# A helical minibinder against a bacterial COQ10 START domain protein

The target is a bacterial coenzyme Q-binding protein COQ10 START domain-containing protein: MSTHTASIDVEVPLTTVYDQWTQFESFPEFMEGVERITQLDDTHTRWTVKVGPSTREFDATITEQHPDERVAWTSDDGPQHAGVITFHRLDDTTTRITAQMDIEPDGFAENVADKLGFVKRRVESDLASFKEFIERRGRETGAWRGDVQRPDA

The starting binder has 71 residues: SLRELYDDLEREGRLNPTMRQAFLRFVDDFEAYERGEGVSLEELEDAFYQLVFAIRDDRELYREFHRFFFQ

Modelled complex:
Amino acid sequence: MSTHTASIDVEVPLTTVYDQWTQFESFPEFMEGVERITQLDDTHTRWTVKVGPSTREFDATITEQHPDERVAWTSDDGPQHAGVITFHRLDDTTTRITAQMDIEPDGFAENVADKLGFVKRRVESDLASFKEFIERRGRETGAWRGDVQRPDA
Amino acid sequence: SLRELYDDLEREGRLNPTMRQAFLRFVDDFEAYERGEGVSLEELEDAFYQLVFAIRDDRELYREFHRFFFQ
Repeated sequence: MSTHTASIDVEVPLTTVYDQWTQFESFPEFMEGVERITQLDDTHTRWTVKVGPSTREFDATITEQHPDERVAWTSDDGPQHAGVITFHRLDDTTTRITAQMDIEPDGFAENVADKLGFVKRRVESDLASFKEFIERRGRETGAWRGDVQRPDA
Repeated sequence: SLRELYDDLEREGRLNPTMRQAFLRFVDDFEAYERGEGVSLEELEDAFYQLVFAIRDDRELYREFHRFFFQ
């Protein structure tokens, strides 16, 4: 299991940042490696992601969602990977986002890619793209402010 | 080294033209990246996946490539 952490500061209020990160179907607009996300219900999503010249589809469950504090998810099938996004108010117009990704690579290529740092590069790049996306807009595309607790925690 | 792996595979006749081109590109980019000589992680990633897709149907070669990074 490999853990990758990155942070970025965005010049947008905390509630705007959090609300945008609840809009999973919008992720392709700032995540280059994500082709599509379909929200299946309040806590289940289906992801189509790019892996080199190919694509992969998997389902993920939102395991934690605490308004203005954090969003967490884990893959439902195959080798585990999990993500946590936490949000910190720096002031009324500035928010710090911290992304932590835990990855268990599920194949020869994925293991090598992880060792070479491509996963960390992707996390850092996606945060930078999010910063550009949300700062240009100034507002979220929608919001879901429900609270999700992990059932077996 | 990765170049030594390439040299061994080429000497053994294990690489078709497509594999050779992809392998050499990745070796050259990897070495340049390690030296900080103008190859980005994005460029290295592209070369990596081109190589993976060129060799993925040769089970033994693919396994040798993976083992090199985890030996």

The target site comprises a helical stretch from F108 to S125, strand residues K50 and V51, and loop residues E32, G33, G52 and P53. All structures and binding effects here are computed, and none is measured. Each variant carries substitutions in the binder and is compared with the parent, the best design so far.

## Binder helices 2, 3 and 4

The starting design has no well-defined pose on the target, so its residues have no assignable contacts. The first variant combines F26→Y in helix 2 with F70→L in helix 4. Predicted binding is weaker. The pose stays uncertain, leaving no structural explanation.

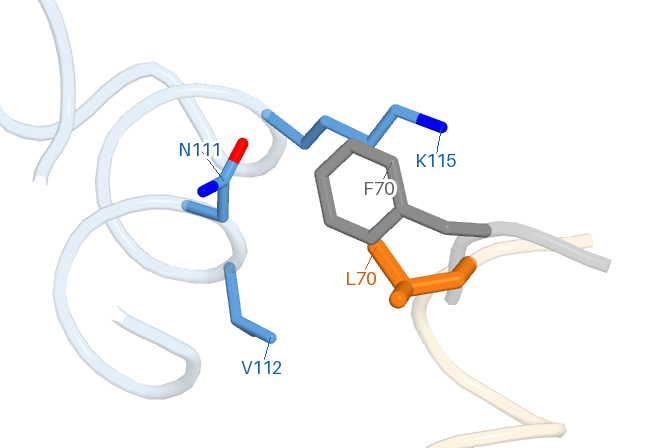
F70→L with target N111, V112 and K115, showing the old side chain in gray, the new in orange and target residues in blue. Dashes in these pictures mark polar contacts in a single prediction; the discussion ignores those that don't recur across predictions.

L41→Q and E45→Y change helix 3 of the same parent. The pair weakens predicted binding, again without a pose reliable enough to interpret.

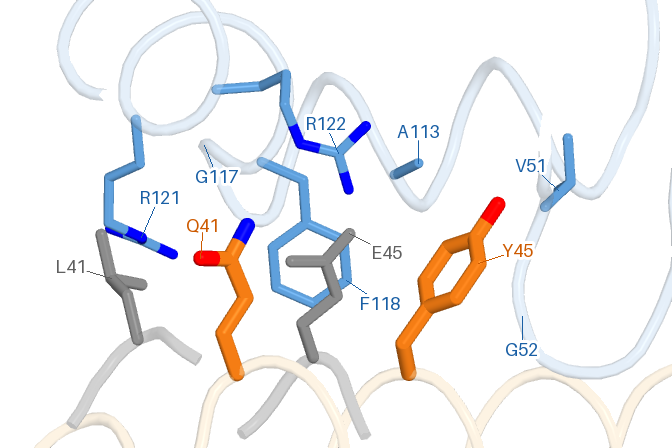
L41→Q and E45→Y with target residues including F118, R121 and R122.

Y62→Q replaces an aromatic residue in helix 4, likewise without known contacts. Predicted binding is much stronger, and this variant becomes the parent. The binder now settles into a defined pose, with Q62 against target F108. Perhaps the slimmer, flexible glutamine fits where the tyrosine ring could not.

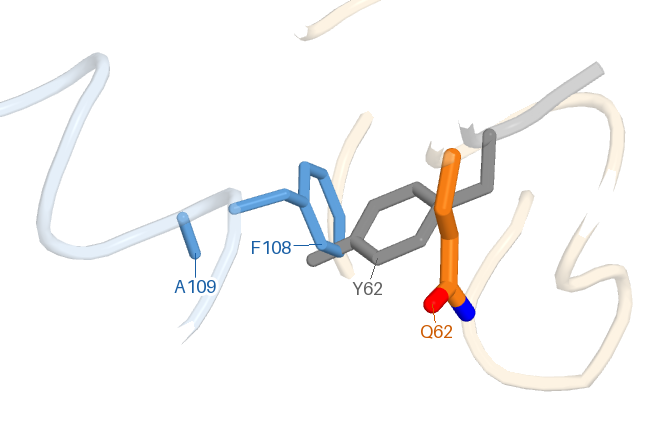
Y62→Q with target F108 and A109.

## Helix 3 and its neighbours along the target helix

E42→I and E45→L remove acidic side chains, both close to the like-charged target E32. Binder E42 rests on target R121, while E45 lies against target F118 and forms salt bridges to R121 and R122. Predicted binding becomes much weaker. I42 touches target E32 and L45 keeps only F118, so losing the salt bridges probably costs more than relieving the repulsion gains.

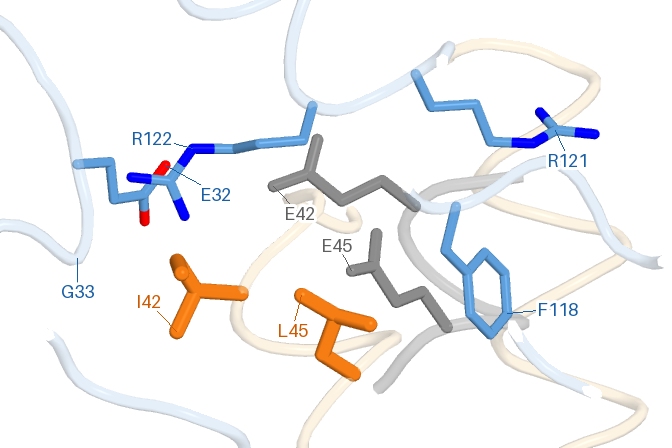
E42→I and E45→L with target E32, G33, F118, R121 and R122.

E45→Q neutralizes the arginines' partner, and F48→Y adds a hydroxyl to a ring seated among target A109, V112, A113 and F118. The result is weaker predicted binding. Q45 hydrogen-bonds to target R122, and Y48 to the backbone of target A109 and A113. These bonds may not repay the lost charge pairing and the burial of a polar group.

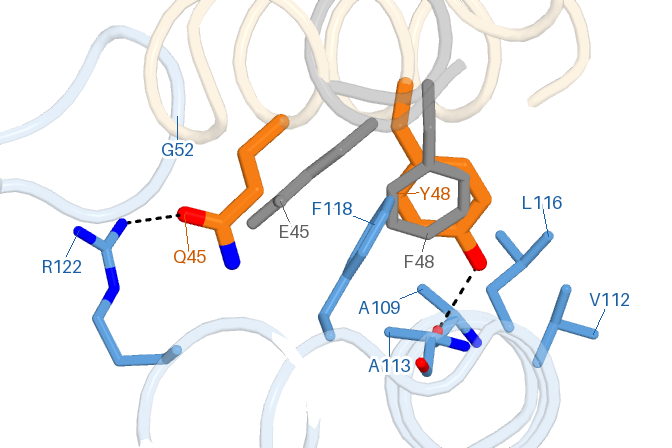
E45→Q and F48→Y with target residues including A109, A113, F118 and R122.

E45→D shortens the salt-bridging side chain. It comes with F69→D in helix 4, where the phenylalanine covers target V112 and L116 and hydrogen-bonds to K115 through the backbone. Predicted binding is far weaker, and the defined pose is lost. A carboxylate against nonpolar side chains is a plausible cause, though the shorter reach of D45 could contribute.

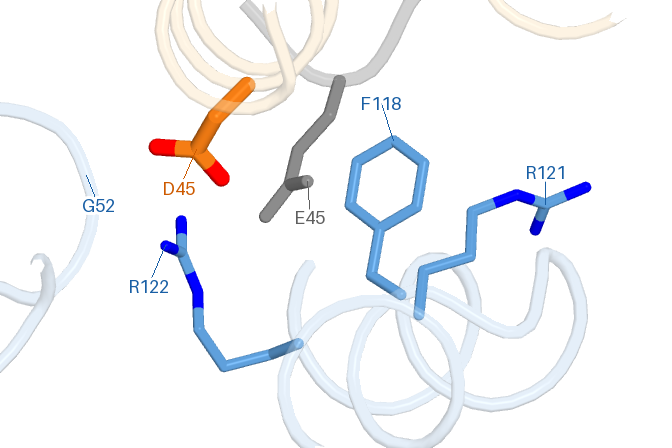
E45→D with target G52, F118, R121 and R122.

F48→L and F69→L replace the rings that flank target V112. Predicted binding weakens sharply. L48 no longer reaches target A109, L69 keeps its packing but lacks the backbone hydrogen bond, and binder I55 leaves target F108. Hydrophobic character alone seems insufficient to preserve the fit.

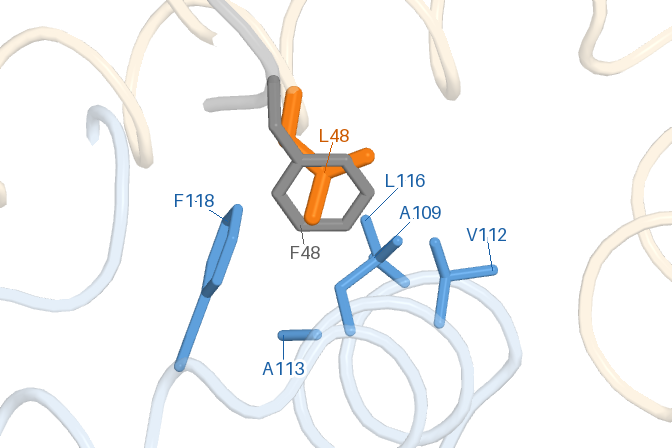
F48→L with target A109, V112, A113, L116 and F118.

E45→F puts a ring in place of the glutamate that pairs with the target arginines, while F48→Y again alters the ring beside target A109 and A113. This variant has weaker predicted binding. F45 lies against target F118 and R122, and Y48 makes its backbone hydrogen bonds again. As with glutamine, the new contacts may not make up for the missing charge or the buried hydroxyl.

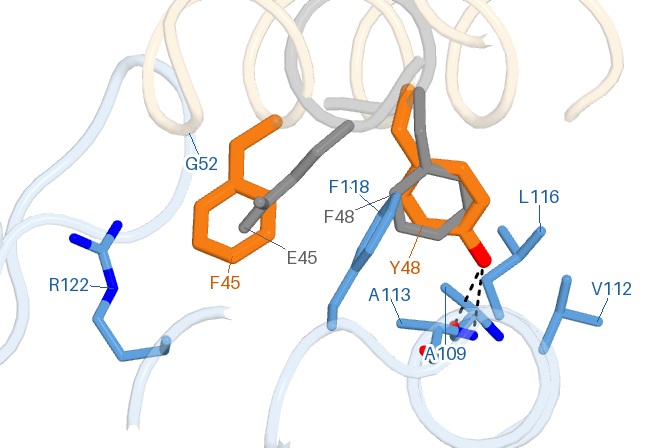
E45→F and F48→Y with target residues including A109, A113, F118 and R122.

F48→L on its own changes just the residue spanning target A109, V112, A113 and F118. Predicted binding is much weaker. Leucine retains only V112 and A113, and binder F53 and I55 lose target P53 and F108, respectively. This isolates the value of F48, whose broad ring probably both fills the site and positions the surrounding interface.

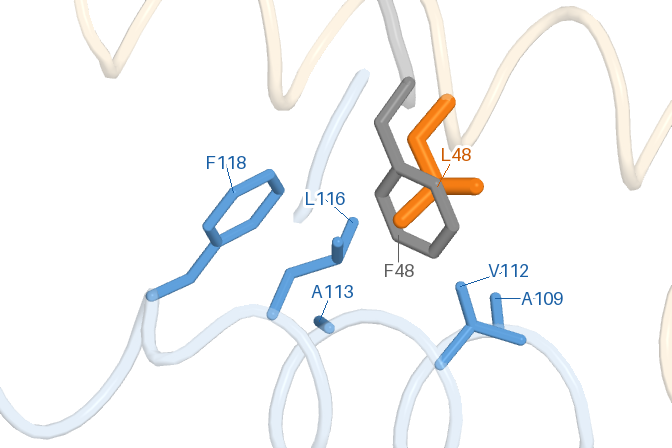
F48→L with target A109, V112, A113, L116 and F118.

L41→M changes a residue lying on target F118 and R121, and F48→H puts imidazole in the phenyl ring's nonpolar seat. Together they give weaker predicted binding. Both new residues keep the old partners, so the contacts do not explain the loss. Histidine's polarity may suit this surface poorly, but methionine's share is unknown.

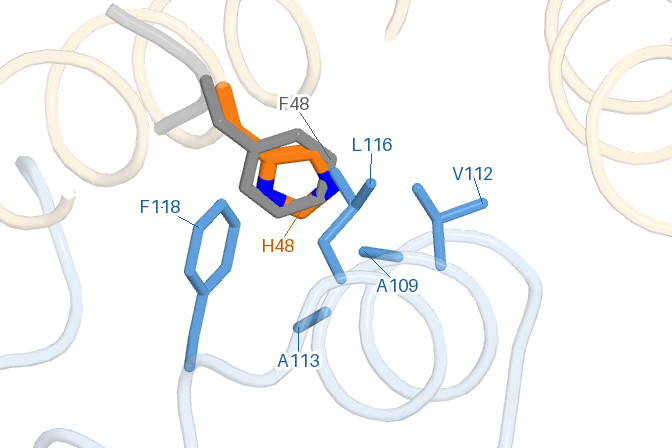
F48→H with target A109, V112, A113, L116 and F118.

L44→A trims another side chain that meets target F118. Predicted binding is weaker. Alanine still touches the ring, and binder F26 and F30 gain contacts with target L116 and F118, respectively. Even so, a methyl group presumably buries less of F118 than leucine does.

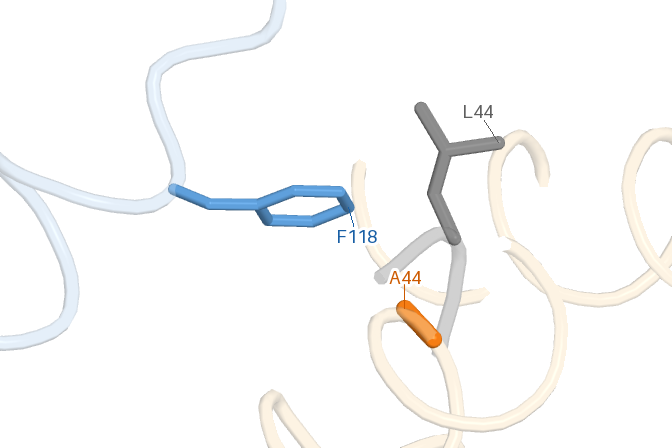
L44→A with target F118.

E37→R reverses a charge in a binder loop with no persistent target contact, and F48→L again removes the ring from the patch around target V112. Predicted binding proves far weaker. R37 finds no stable partner, L48 misses target A109, and binder I55 and Q62 both leave target F108. The leucine is probably responsible, given its effect alone.

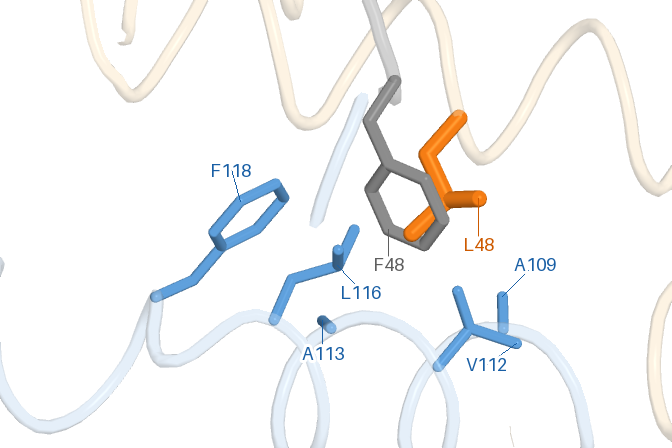
F48→L with target A109, V112, A113, L116 and F118.

F48→E brings a charge to that same patch, and F70→Y modifies a ring resting on target N111, V112 and K115. Predicted binding is much weaker, and no reliable pose remains. Burying a carboxylate at position 48 is the likelier cause, although the substitutions are not separated.

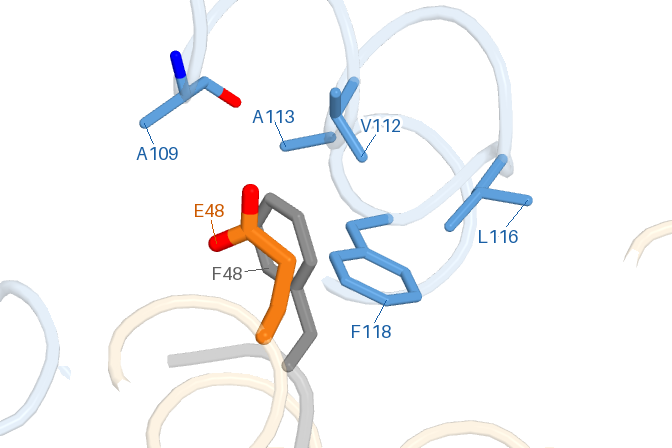
F48→E with target A109, V112, A113, L116 and F118.

## Around target F108, V112 and the arginines

Q62→V and H66→S shrink helix 4 residues that both lean on target F108. Predicted binding comes out weaker. Each replacement still touches F108, but binder I55 loses that ring and F65 loses target V112. The shorter side chains may cradle F108 less fully, which suggests that the earlier gain at position 62 takes more than removing bulk.

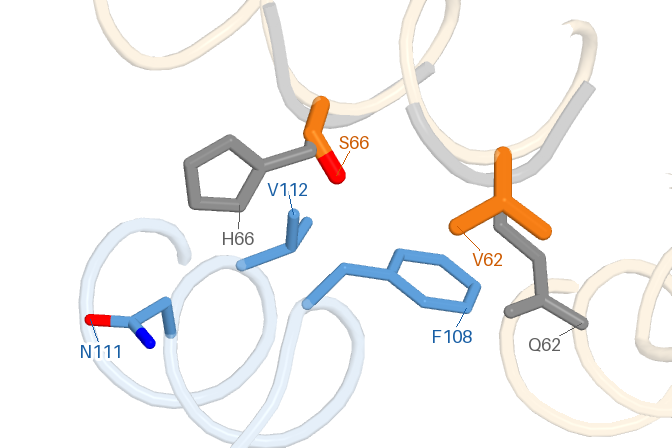
Q62→V and H66→S with target F108, N111 and V112.

Y33→L changes a helix 2 residue with no lasting target contact, and F65→I changes a helix 4 residue touching target F108 and V112. Predicted binding comes out stronger, and both substitutions pass into the parent. L33 makes no consistent contact in this variant, and I65 keeps only F108. The contacts offer no clear reason, and neither substitution can be credited alone.

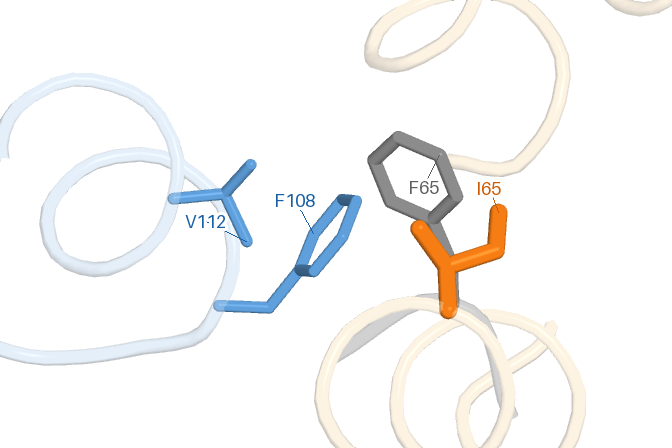
F65→I with target F108 and V112.

E42→N neutralizes the glutamate that rests on target R121 near the acidic E32. F69→V shrinks the residue that covers target V112 and L116 and hydrogen-bonds to K115. The pair strengthens predicted binding and is carried forward. N42 sits against target E32 and hydrogen-bonds to R122, while V69 packs against target V112, K115 and L116. Binder L2 and F30 gain target L116, and F26 gains F118, though E45 loses its salt bridge to R121.

Relief of repulsion and closer packing could both contribute. Earlier variants with I42, D69 or L69 had weaker predicted binding, but each also changed E45 or F48, so they say little about positions 42 and 69 alone.

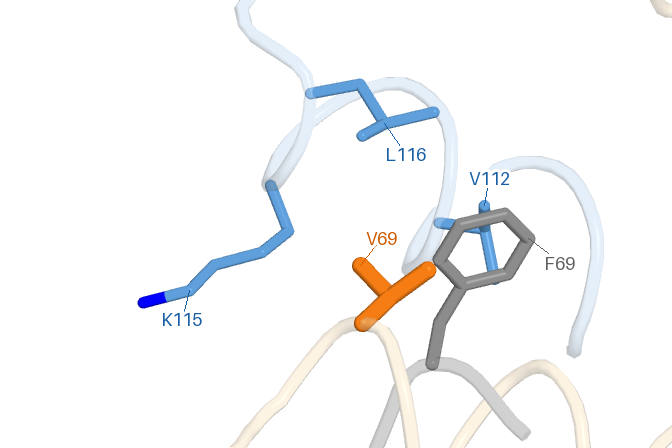
F69→V with target V112, K115 and L116.

## The assembled interface

The best design carries Y33→L, E42→N, Y62→Q, F65→I and F69→V: SLRELYDDLEREGRLNPTMRQAFLRFVDDFEALERGEGVSLNELEDAFYQLVFAIRDDRELQREIHRFVFQ

Its predicted binding is much stronger than that of the starting design, and its interface is modelled with confidence.

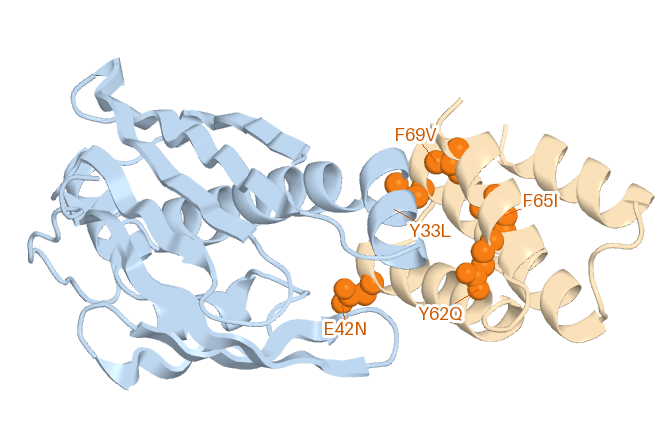
The final complex, with the target in pale blue, the binder in pale orange and the side chains that differ from the start as orange spheres.

## What this target wants from a binder

The predictions favor nonpolar coverage of the target helix, centred on phenylalanine at binder position 48 against target A109, V112, A113 and F118. Binder L44 is preferred to alanine beside F118, while F26 and F30 cover target L116 and F118. Target F108 is surrounded by binder I55, Q62, I65 and H66, with glutamine strongly preferred to tyrosine at 62. Medium-sized aliphatic residues are accommodated at 65 and 69, and binder Y49 lies over target V51 to P53.

At the polar edge, the favored design pairs binder E45 with target R122, E34 with R121, and D46 with K50, and places neutral N42 beside target E32. The predictions argue against leucine at 48 most clearly. Polar or charged residues at 48, aspartate at 69, replacement of E45, and shortening of 62 and 66 also appear unfavorable, though that evidence comes only from paired substitutions.